Target, the nuclear transport factor 2-like protein from Styela clava: MANTERANEIGLQFSKFYYENFQNKSVIATLYVDSSCLTFEGQTFVSREKIMQKLKELPFKTVTHVVSTCDSQYIFGADGEAVLVTVNGQMKTDDDAPHGFNQTFVLSAVGSSYAISNEIFRLSLHQA

Starting design, a 64-residue minibinder: KLIIFHYPLKDKNGNLPPSFVVLDADDEEKIEKFFEEHKEILDEEDFEKVKKIFEKKLEEVLSQ

This is the structural model for those sequences.
């Protein structure tokens, strides 16, 4: 119970920080390390440099994220070694209609800090 | 009681260390280790900035 509450608090504050600062790429870059792995719509990028290049190439000038759900767990049966964070939400880019998305982070401890070791992002597409 | 903050500062070598910080307010040993580590990698001016951020966050957590 206490560990679940701690994981959820970490995940909520991390996701809030991530989305509030998403457009500030110098801030977002500090969350990745050379071994970080992002899978974005099925394409995989490894390293801070490659991941940041992908994020900078995204074809919009403004974005707003709204988190609908955020669930988090400590993983590896662990004494807090990593936190799995899964987010479902809506994102609105430029003047477009909002789109649903799912994003998963694995936050690995580096000393007293966390870095994103793994990340998966996917738009929630529907064929209506 | 978690103290969670971010400090976007370069270390003495110009690298960006992982800077999304999670500390348990009741774990004085880990807090002390955090500051010992950052005193070694940051210059004095930047270390004081991190210390101020931590102190502000600690006050927020304790005033709940």
């Amino acid at each position: 119970m206490a560990n679940t509450e701690r994981a959820n608090e970490i995940g909520l504050q991390f996701s809030k920080f991530y989305y509030e600062n998403f457009q500030n790429k110098s801030v977002i870059a500090t969350l990745y390390v050379d071994s970080s792995c992002l899978t974005f719509e099925g394409q995989t990028f490894v390293s801070r440099e490659k991941i940041m290049q992908k994020l900078k190439e995204l074809p919009f000038k403004t974005v707003t994220h709204v988190v609908s759900t955020c669930d988090s767990q400590y993983i590896f049966g662990a004494d807090g070694e990593a936190v799995l964070v899964t987010v479902n939400g809506q994102m609105k880019t430029d003047d477009d209609a909002p789109h649903g998305f799912n994003q998963t982070f694995v936050l690995s401890a580096v000393g007293s800090s966390y870095a994103i070791s793994n990340e998966i992002f996917r738009l929630s597409l529907h064929q209506a | 009681k978690l103290i969670i903050f971010h400090y976007p500062l370069k270390d003495k070598n110009g690298n960006l260390p992982p800077s999304f910080v999670v500390l348990d307010a009741d774990d004085e040993e880990k807090i002390e280790k955090f500051f010992e580590e950052h005193k070694e990698i940051l210059d004095e001016e930047d270390f004081e900035k991190v210390k101020k951020i931590f102190e502000k966050k600690l006050e927020e957590v304790l005033s709940q």

The site combines a helical face of the target, including Arg6, Ile10, Phe14, Phe17 and Thr30, with its strands and turn from Val110 to Ala115. The binder covers it mainly with two strands and the loop between them. All structures and binding effects here are predictions, not experimental findings. Each candidate mutates the best binder so far, called the template, and is compared with it.

## Candidate 1

Binder Ile4 rests on target Ile10 and Gln13, while binder Asp24 pairs with target Arg6. If you make p.Ile4Ala and p.Asp24Ser, predicted binding goes down. Ala4 reaches only Gln13 and the salt bridge disappears, so lost packing, lost charge or both may be responsible.

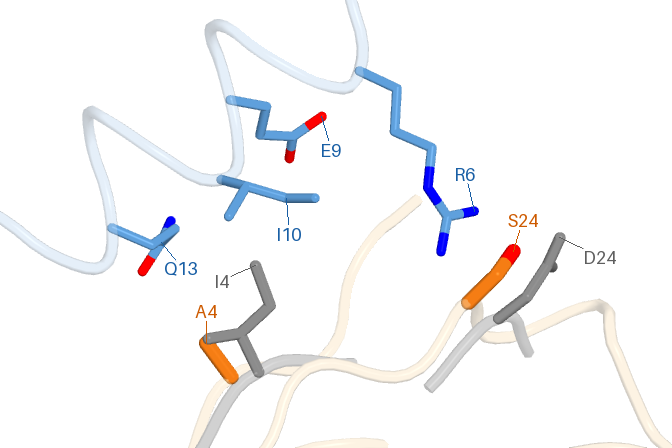
Mutations p.Ile4Ala and p.Asp24Ser (old side chains gray, new orange) beside target Arg6, Ile10 and Gln13 (blue). The close-ups each come from a single predicted structure, whose polar contacts are dashed; the text counts only contacts that most of the models share.

## Candidate 2

Binder His6 meets target Phe17 and hydrogen-bonds to Thr30; binder Val21 grazes target Ser112 and Ser113. As far as predicted binding goes, p.His6Tyr with p.Val21Ala is about neutral, and the template stays. Tyrosine keeps histidine's contacts and adds target Val27, suggesting that either polar aromatic fits.

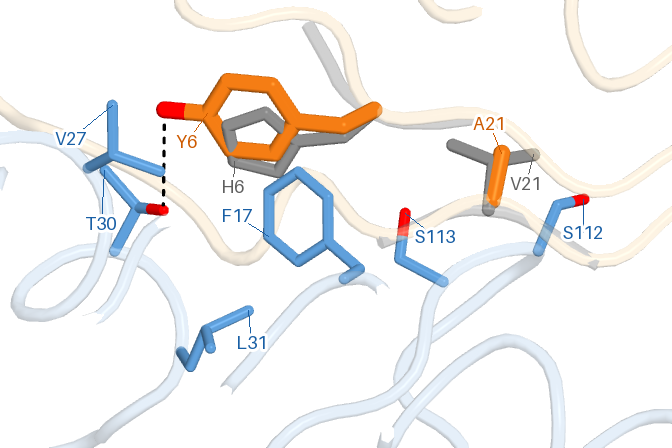
Mutations p.His6Tyr and p.Val21Ala near target Phe17, Val27, Thr30 and Ser112.

## Candidate 3

Binder Ser19 hydrogen-bonds to target Thr30, and binder Lys30 brushes target Ser112. For p.Ser19Gly with p.Lys30Tyr, computed affinity falls. Gly19 bonds to Thr30 backbone to backbone, and Tyr30 finds no lasting partner. The binder shifts, separating its Phe20 from target Phe17, which may contribute.

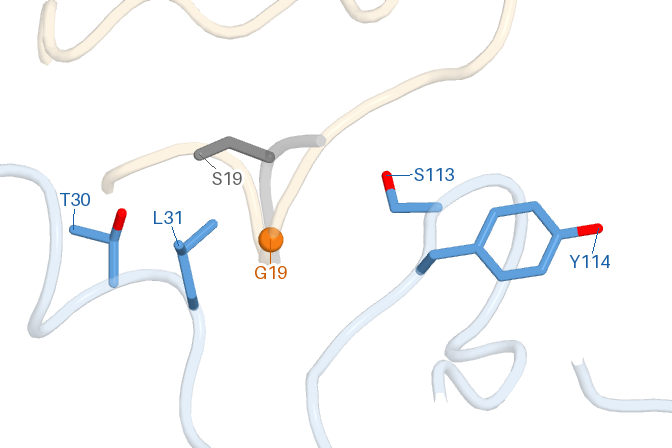
Mutation p.Ser19Gly with target Thr30, Leu31, Ser113 and Tyr114.

## Candidate 4

Here p.Pro8Asn changes a loop residue without a regular target partner, and p.Ser19Gly again replaces the serine bonded to target Thr30. The predicted effect is favorable, and both enter the template. Asn8 hydrogen-bonds to target Ser26 and touches Thr30, Gly19 makes its backbone bond, and binder Leu16 gains packing against target Ala29 and Arg48. The loop probably seats better, though neither mutation is tested alone.

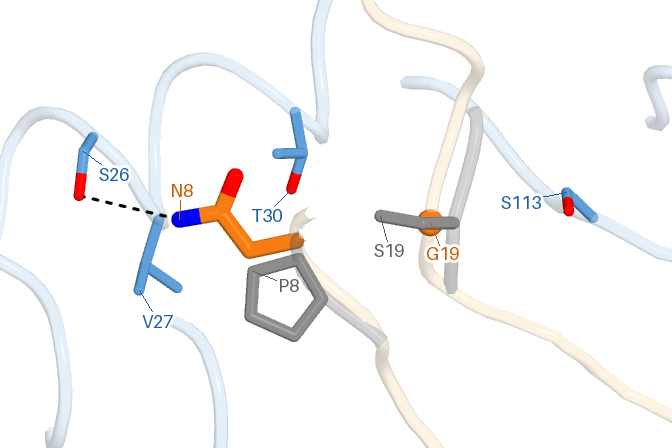
Mutations p.Pro8Asn and p.Ser19Gly near target Ser26, Val27 and Thr30.

## Candidate 5

Binder Asp24 pairs with target Arg6, while Leu58, in the binder's second helix, has no sustained target contact. With p.Asp24Glu and p.Leu58Lys, affinity is expected to increase, and both are kept. Glu24 retains the salt bridge and Lys58 stays off the target. Glutamate's longer reach might help, but the contacts don't explain the gain.

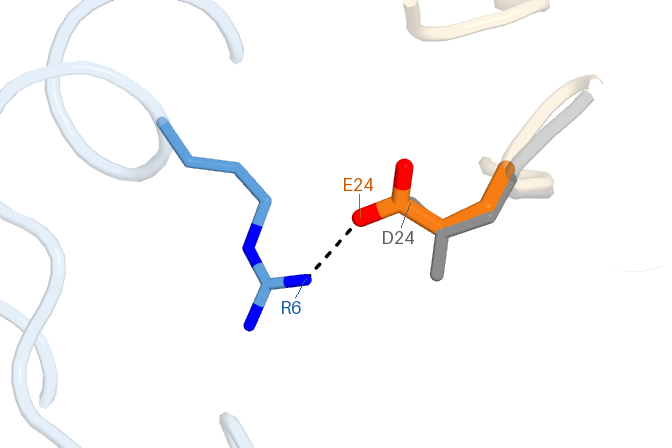
Mutation p.Asp24Glu beside target Arg6.

## Candidate 6

Binder Ile4 touches target Ile10 and Gln13; binder Leu16 lies against target Ala29, Thr30 and Arg48, with a backbone bond to the last. If you make p.Ile4Leu and p.Leu16Phe, modelled binding drops sharply. Leu4 trades Ile10 for target Phe14, and Phe16 disengages. Shape seems to matter as well as hydrophobicity.

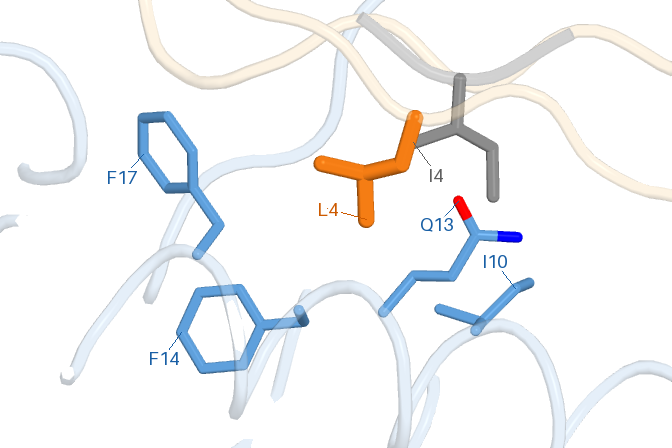
Mutation p.Ile4Leu with target Ile10, Gln13, Phe14 and Phe17.

## Candidate 7

Binder Leu16 holds the patch around target Ala29, and Phe34, in the binder's first helix, leans on target Ser112. For predicted binding, p.Leu16Ala with p.Phe34Arg is highly detrimental. No reliable bound arrangement emerges, so blaming the loss of hydrophobic bulk is only a guess.

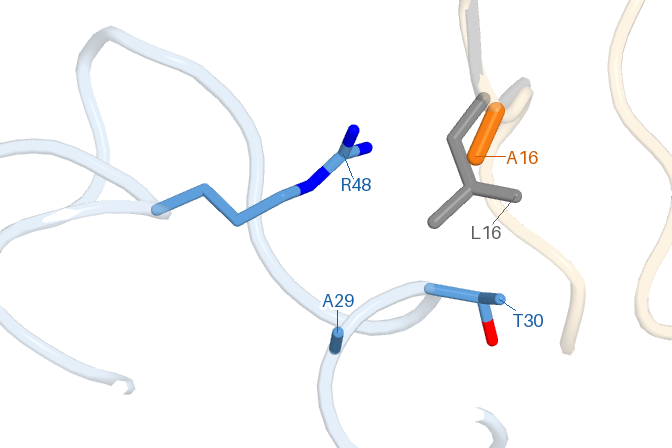
Mutation p.Leu16Ala with target Ala29, Thr30 and Arg48.

## Candidate 8

Binder Leu2 touches target Arg6, Glu9 and Ile10; binder Pro18 meets target Val110 and Ala115 and has a backbone bond to Ser113. For p.Leu2Arg with p.Pro18Tyr, computed affinity falls steeply. The binder cannot be placed with confidence. Repulsion from Arg6 or crowding by tyrosine is conceivable.

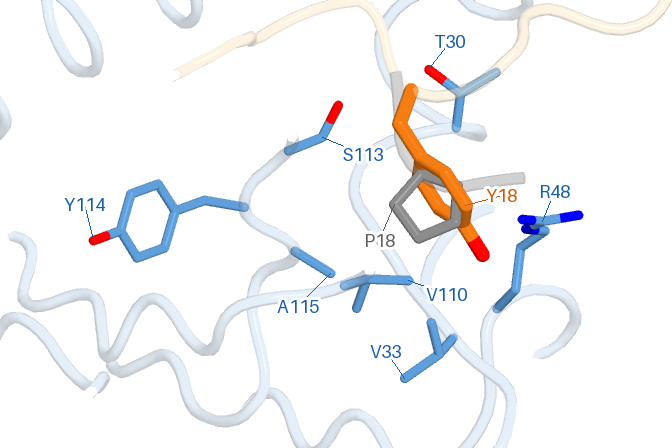
Mutation p.Pro18Tyr near target Val110, Ser113 and Ala115.

## Candidate 9

Mutations p.Phe20Ile and p.Phe34Val remove two rings, the first against target Phe14 and Phe17, the second against target Ser112. The prediction is strongly unfavorable. Both replacements keep those partners, but binder Asn8 and Leu16 lose contacts. Smaller, branched side chains may seat the binder less well.

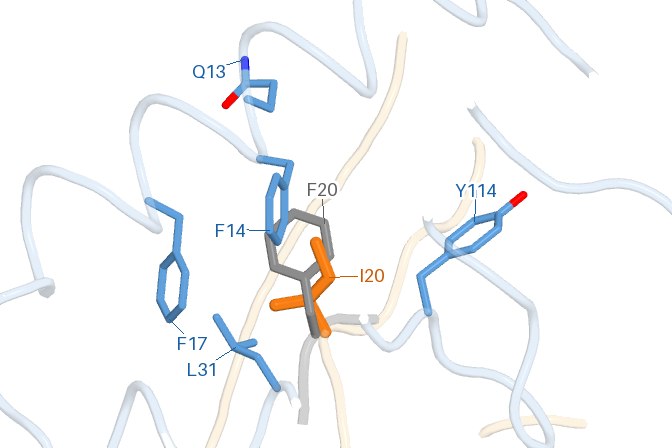
Mutation p.Phe20Ile among target Phe14, Phe17 and Tyr114.

## Candidate 10

Neither Ala25, in a binder loop, nor Glu59, in its second helix, consistently touches the target. With p.Ala25Asp and p.Glu59Lys, affinity is expected to increase, and both join the template. Neither new residue engages the target, and binder Val21 and Leu23 lose packing against target Ser112. The contacts offer no explanation, though an electrostatic effect is possible.

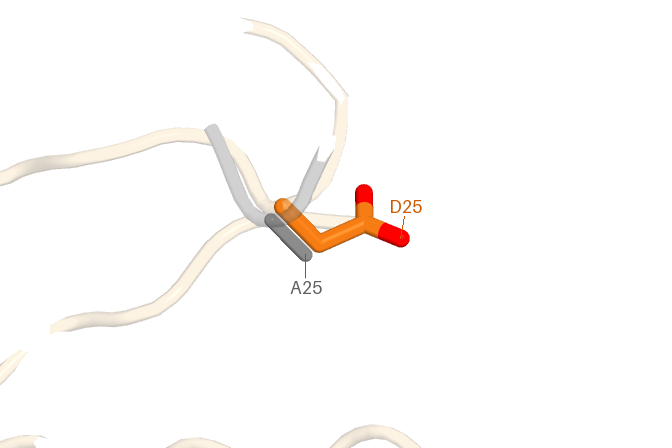
Mutation p.Ala25Asp, with no target residue close enough to draw.

## Candidate 11

Binder Lys30 now rests against target Ser112, while binder Lys57 has no regular target partner. If you make p.Lys30Gly and p.Lys57Arg, predicted binding goes down a long way. Arg57 hydrogen-bonds to target Gln13, but Gly30 scarcely reaches Ser112. Glycine may also destabilize the binder's first helix.

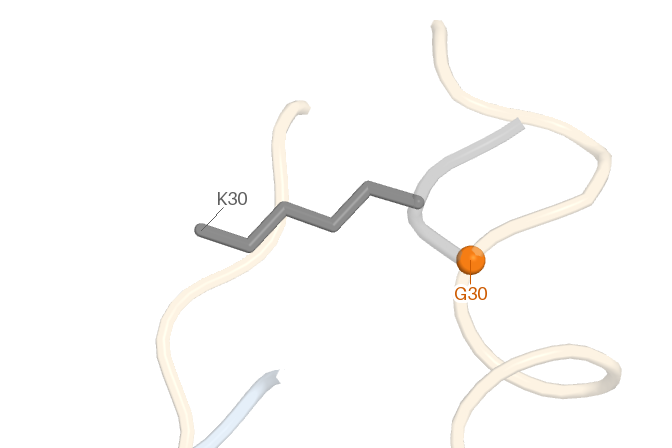
Mutation p.Lys30Gly, with the old binder overlaid on the new pose and no target residue in range.

## Candidate 12

Binder Lys51 and Lys57, both in the second helix, lack stable target contacts. As far as modelled binding goes, p.Lys51Met with p.Lys57Arg is detrimental. Met51 stays off the target and Arg57 again bonds to target Gln13. The contacts leave the loss unexplained, but an extra hydrogen bond evidently guarantees nothing.

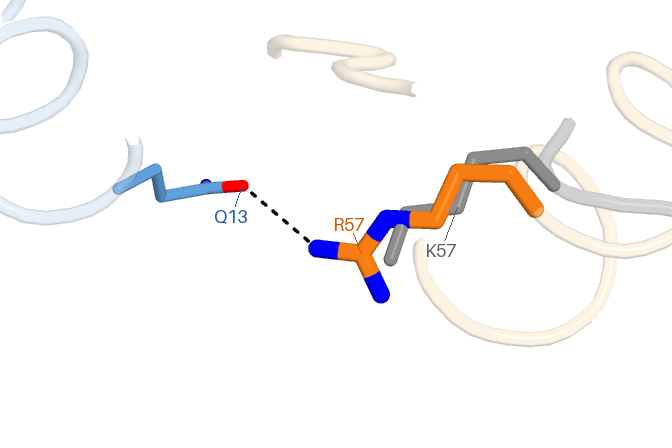
Mutation p.Lys57Arg beside target Gln13.

## Candidate 13

Binder Leu16 spans target Ala29, Thr30 and Arg48, and binder Lys30 meets target Ser112. For p.Leu16Ile with p.Lys30Trp, predicted affinity falls sharply. Trp30 adds a hydrogen bond to Ser112, but Ile16 disengages and binder Pro18 loses target Val110 and Ser113. A dislodged loop is the likely cost.

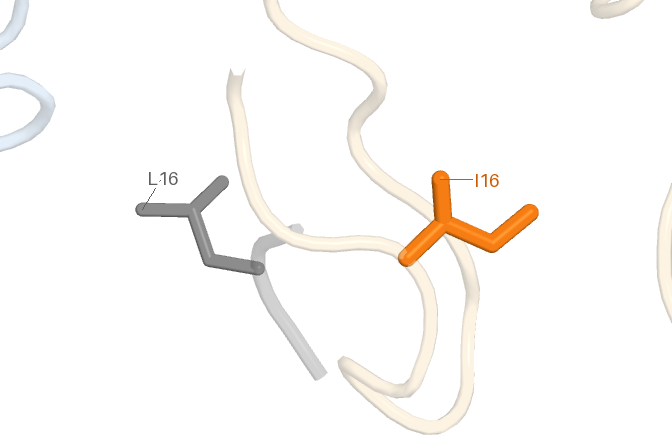
Mutation p.Leu16Ile, with the old binder overlaid on the new pose and no target residue in range.

## Candidate 14

Here p.Leu16Ile comes with p.Lys30Gln, altering the same contacts around target Ala29 and Ser112. The predicted effect is unfavorable. Ile16 keeps target Thr30 and Arg48 but misses Ala29, and Gln30 only skims Ser112. The loss is milder than with tryptophan, perhaps because the smaller glutamine lets the loop stay seated.

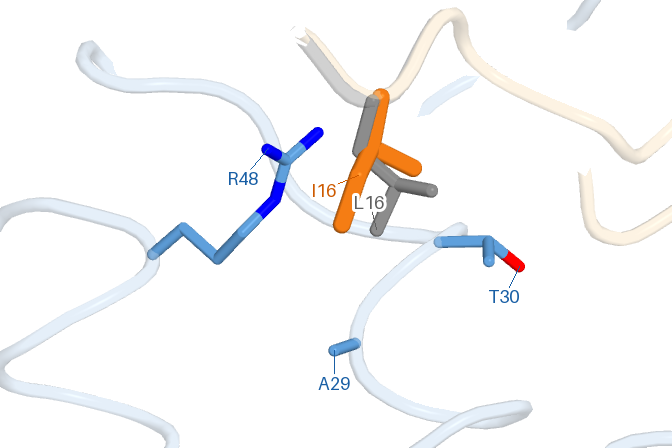
Mutation p.Leu16Ile with target Ala29, Thr30 and Arg48.

## Candidate 15

Binder Leu16 covers the target's Ala29 patch; binder Val22 touches target Ile10 and Tyr114 and pairs backbones with Ser112. With p.Leu16Asp and p.Val22Ser, affinity is expected to decrease greatly. Asp16 retains only target Thr30, while Ser22 keeps its packing but loses the backbone bond. Polar groups probably suit one or both spots poorly.

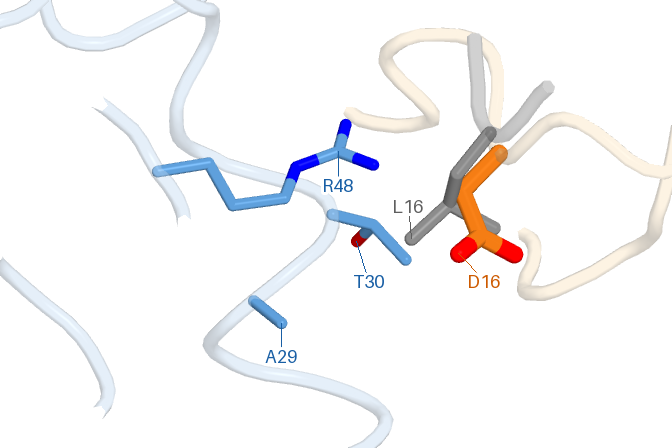
Mutation p.Leu16Asp with target Ala29, Thr30 and Arg48.

## Candidate 16

Binder Leu2 and Leu16 lie against patches containing target Arg6 and Arg48, respectively. If you make p.Leu2Glu and p.Leu16Glu, computed binding plunges. Each glutamate forms a salt bridge with its arginine, but most of the leucines' packing goes, as does binder His6's bond to target Thr30. Charge pairing apparently cannot repay those losses.

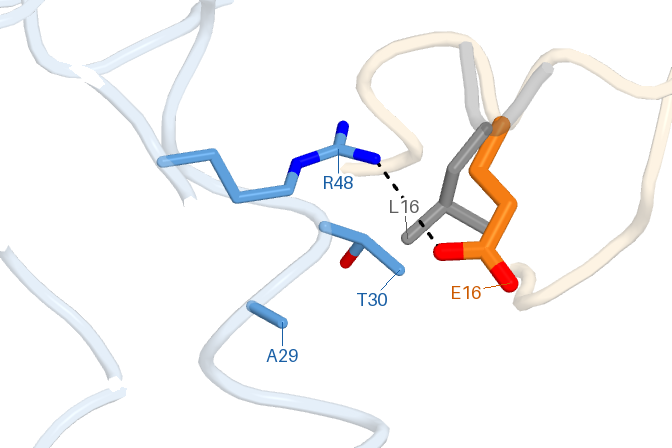
Mutation p.Leu16Glu with target Ala29, Thr30 and Arg48.

## Candidate 17

Binder Phe34 leans on target Ser112, and binder Glu37 grazes target Gly111 and Ser112. For predicted binding, p.Phe34Met with p.Glu37Met is severely detrimental. There is no trustworthy pose to interpret, though the ring may help brace the helix against the target's turn.

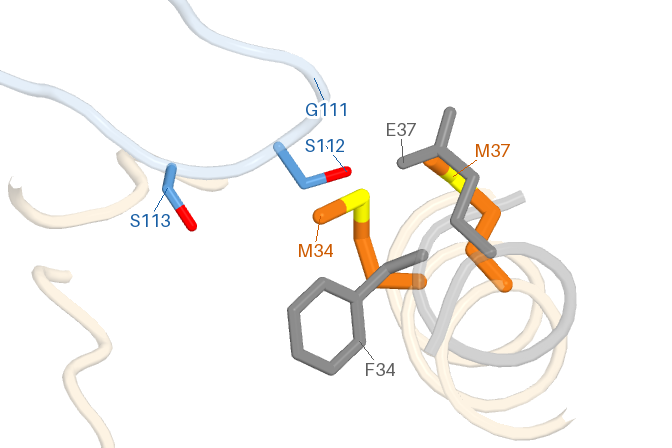
Mutations p.Phe34Met and p.Glu37Met, laid onto the template's pose near target Gly111, Ser112 and Ser113.

## Candidate 18

Binder Leu16 touches target Ala29, Thr30 and Arg48, and binder Glu24 pairs with target Arg6. For p.Leu16Phe with p.Glu24Ala, modelled affinity falls far below the template's. Phe16 keeps the backbone bond to Arg48 but packs only against Thr30, and Ala24 cannot form the salt bridge. Either loss could contribute.

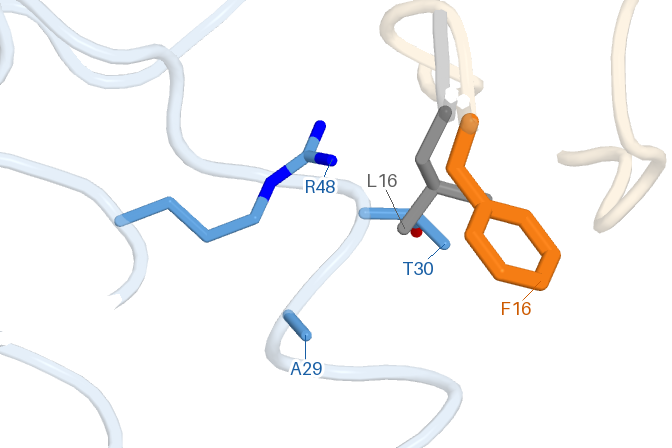
Mutation p.Leu16Phe with target Ala29, Thr30 and Arg48.

## What the predictions favor

The best design overall is candidate 10: KLIIFHYNLKDKNGNLPPGFVVLEDDDEEKIEKFFEEHKEILDEEDFEKVKKIFEKKKKEVLSQ

It carries p.Pro8Asn, p.Ser19Gly, p.Asp24Glu, p.Ala25Asp, p.Leu58Lys and p.Glu59Lys. It is predicted to bind far better than the starting design, with a confidently modelled interface.

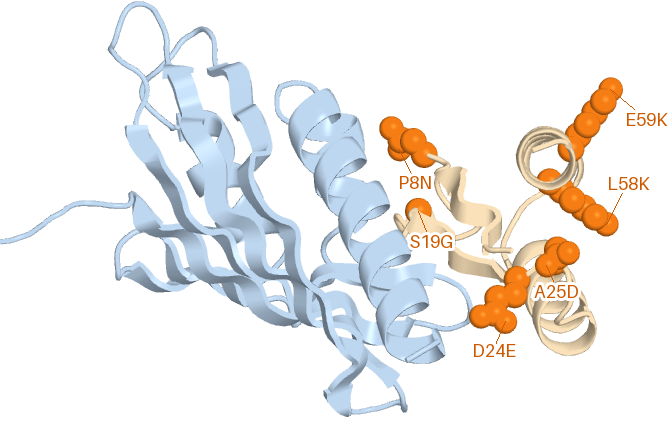
The final complex, with the target pale blue, the binder pale orange and side chains that differ from the start as orange spheres.

On the binder's strands, the predictions favor aliphatic Leu2, Ile4 and Val22 around target Ile10, and aromatic Phe20 against target Phe14 and Phe17. Phe20 and Val22 also pair backbones with target Tyr114 and Ser112, respectively. Binder position 6 suits a ring that can hydrogen-bond to target Thr30, and position 24 an acid facing target Arg6.

In the binder's loop, they favor Asn8 and Gly19 at target Thr30, Pro18 at target Val110, and Leu16 across target Ala29, Thr30 and Arg48. From the binder's first helix, Lys30 and Phe34 are preferred against target Ser112.

Every candidate replacing binder Leu2, Ile4, Leu16, Lys30 or Phe34 is predicted to bind worse, although mutations come in pairs, so individual blame is uncertain. The predictions argue against trading hydrophobic packing for salt bridges, assuming that similar hydrophobic residues are interchangeable, or keeping a mutation merely because it adds a hydrogen bond.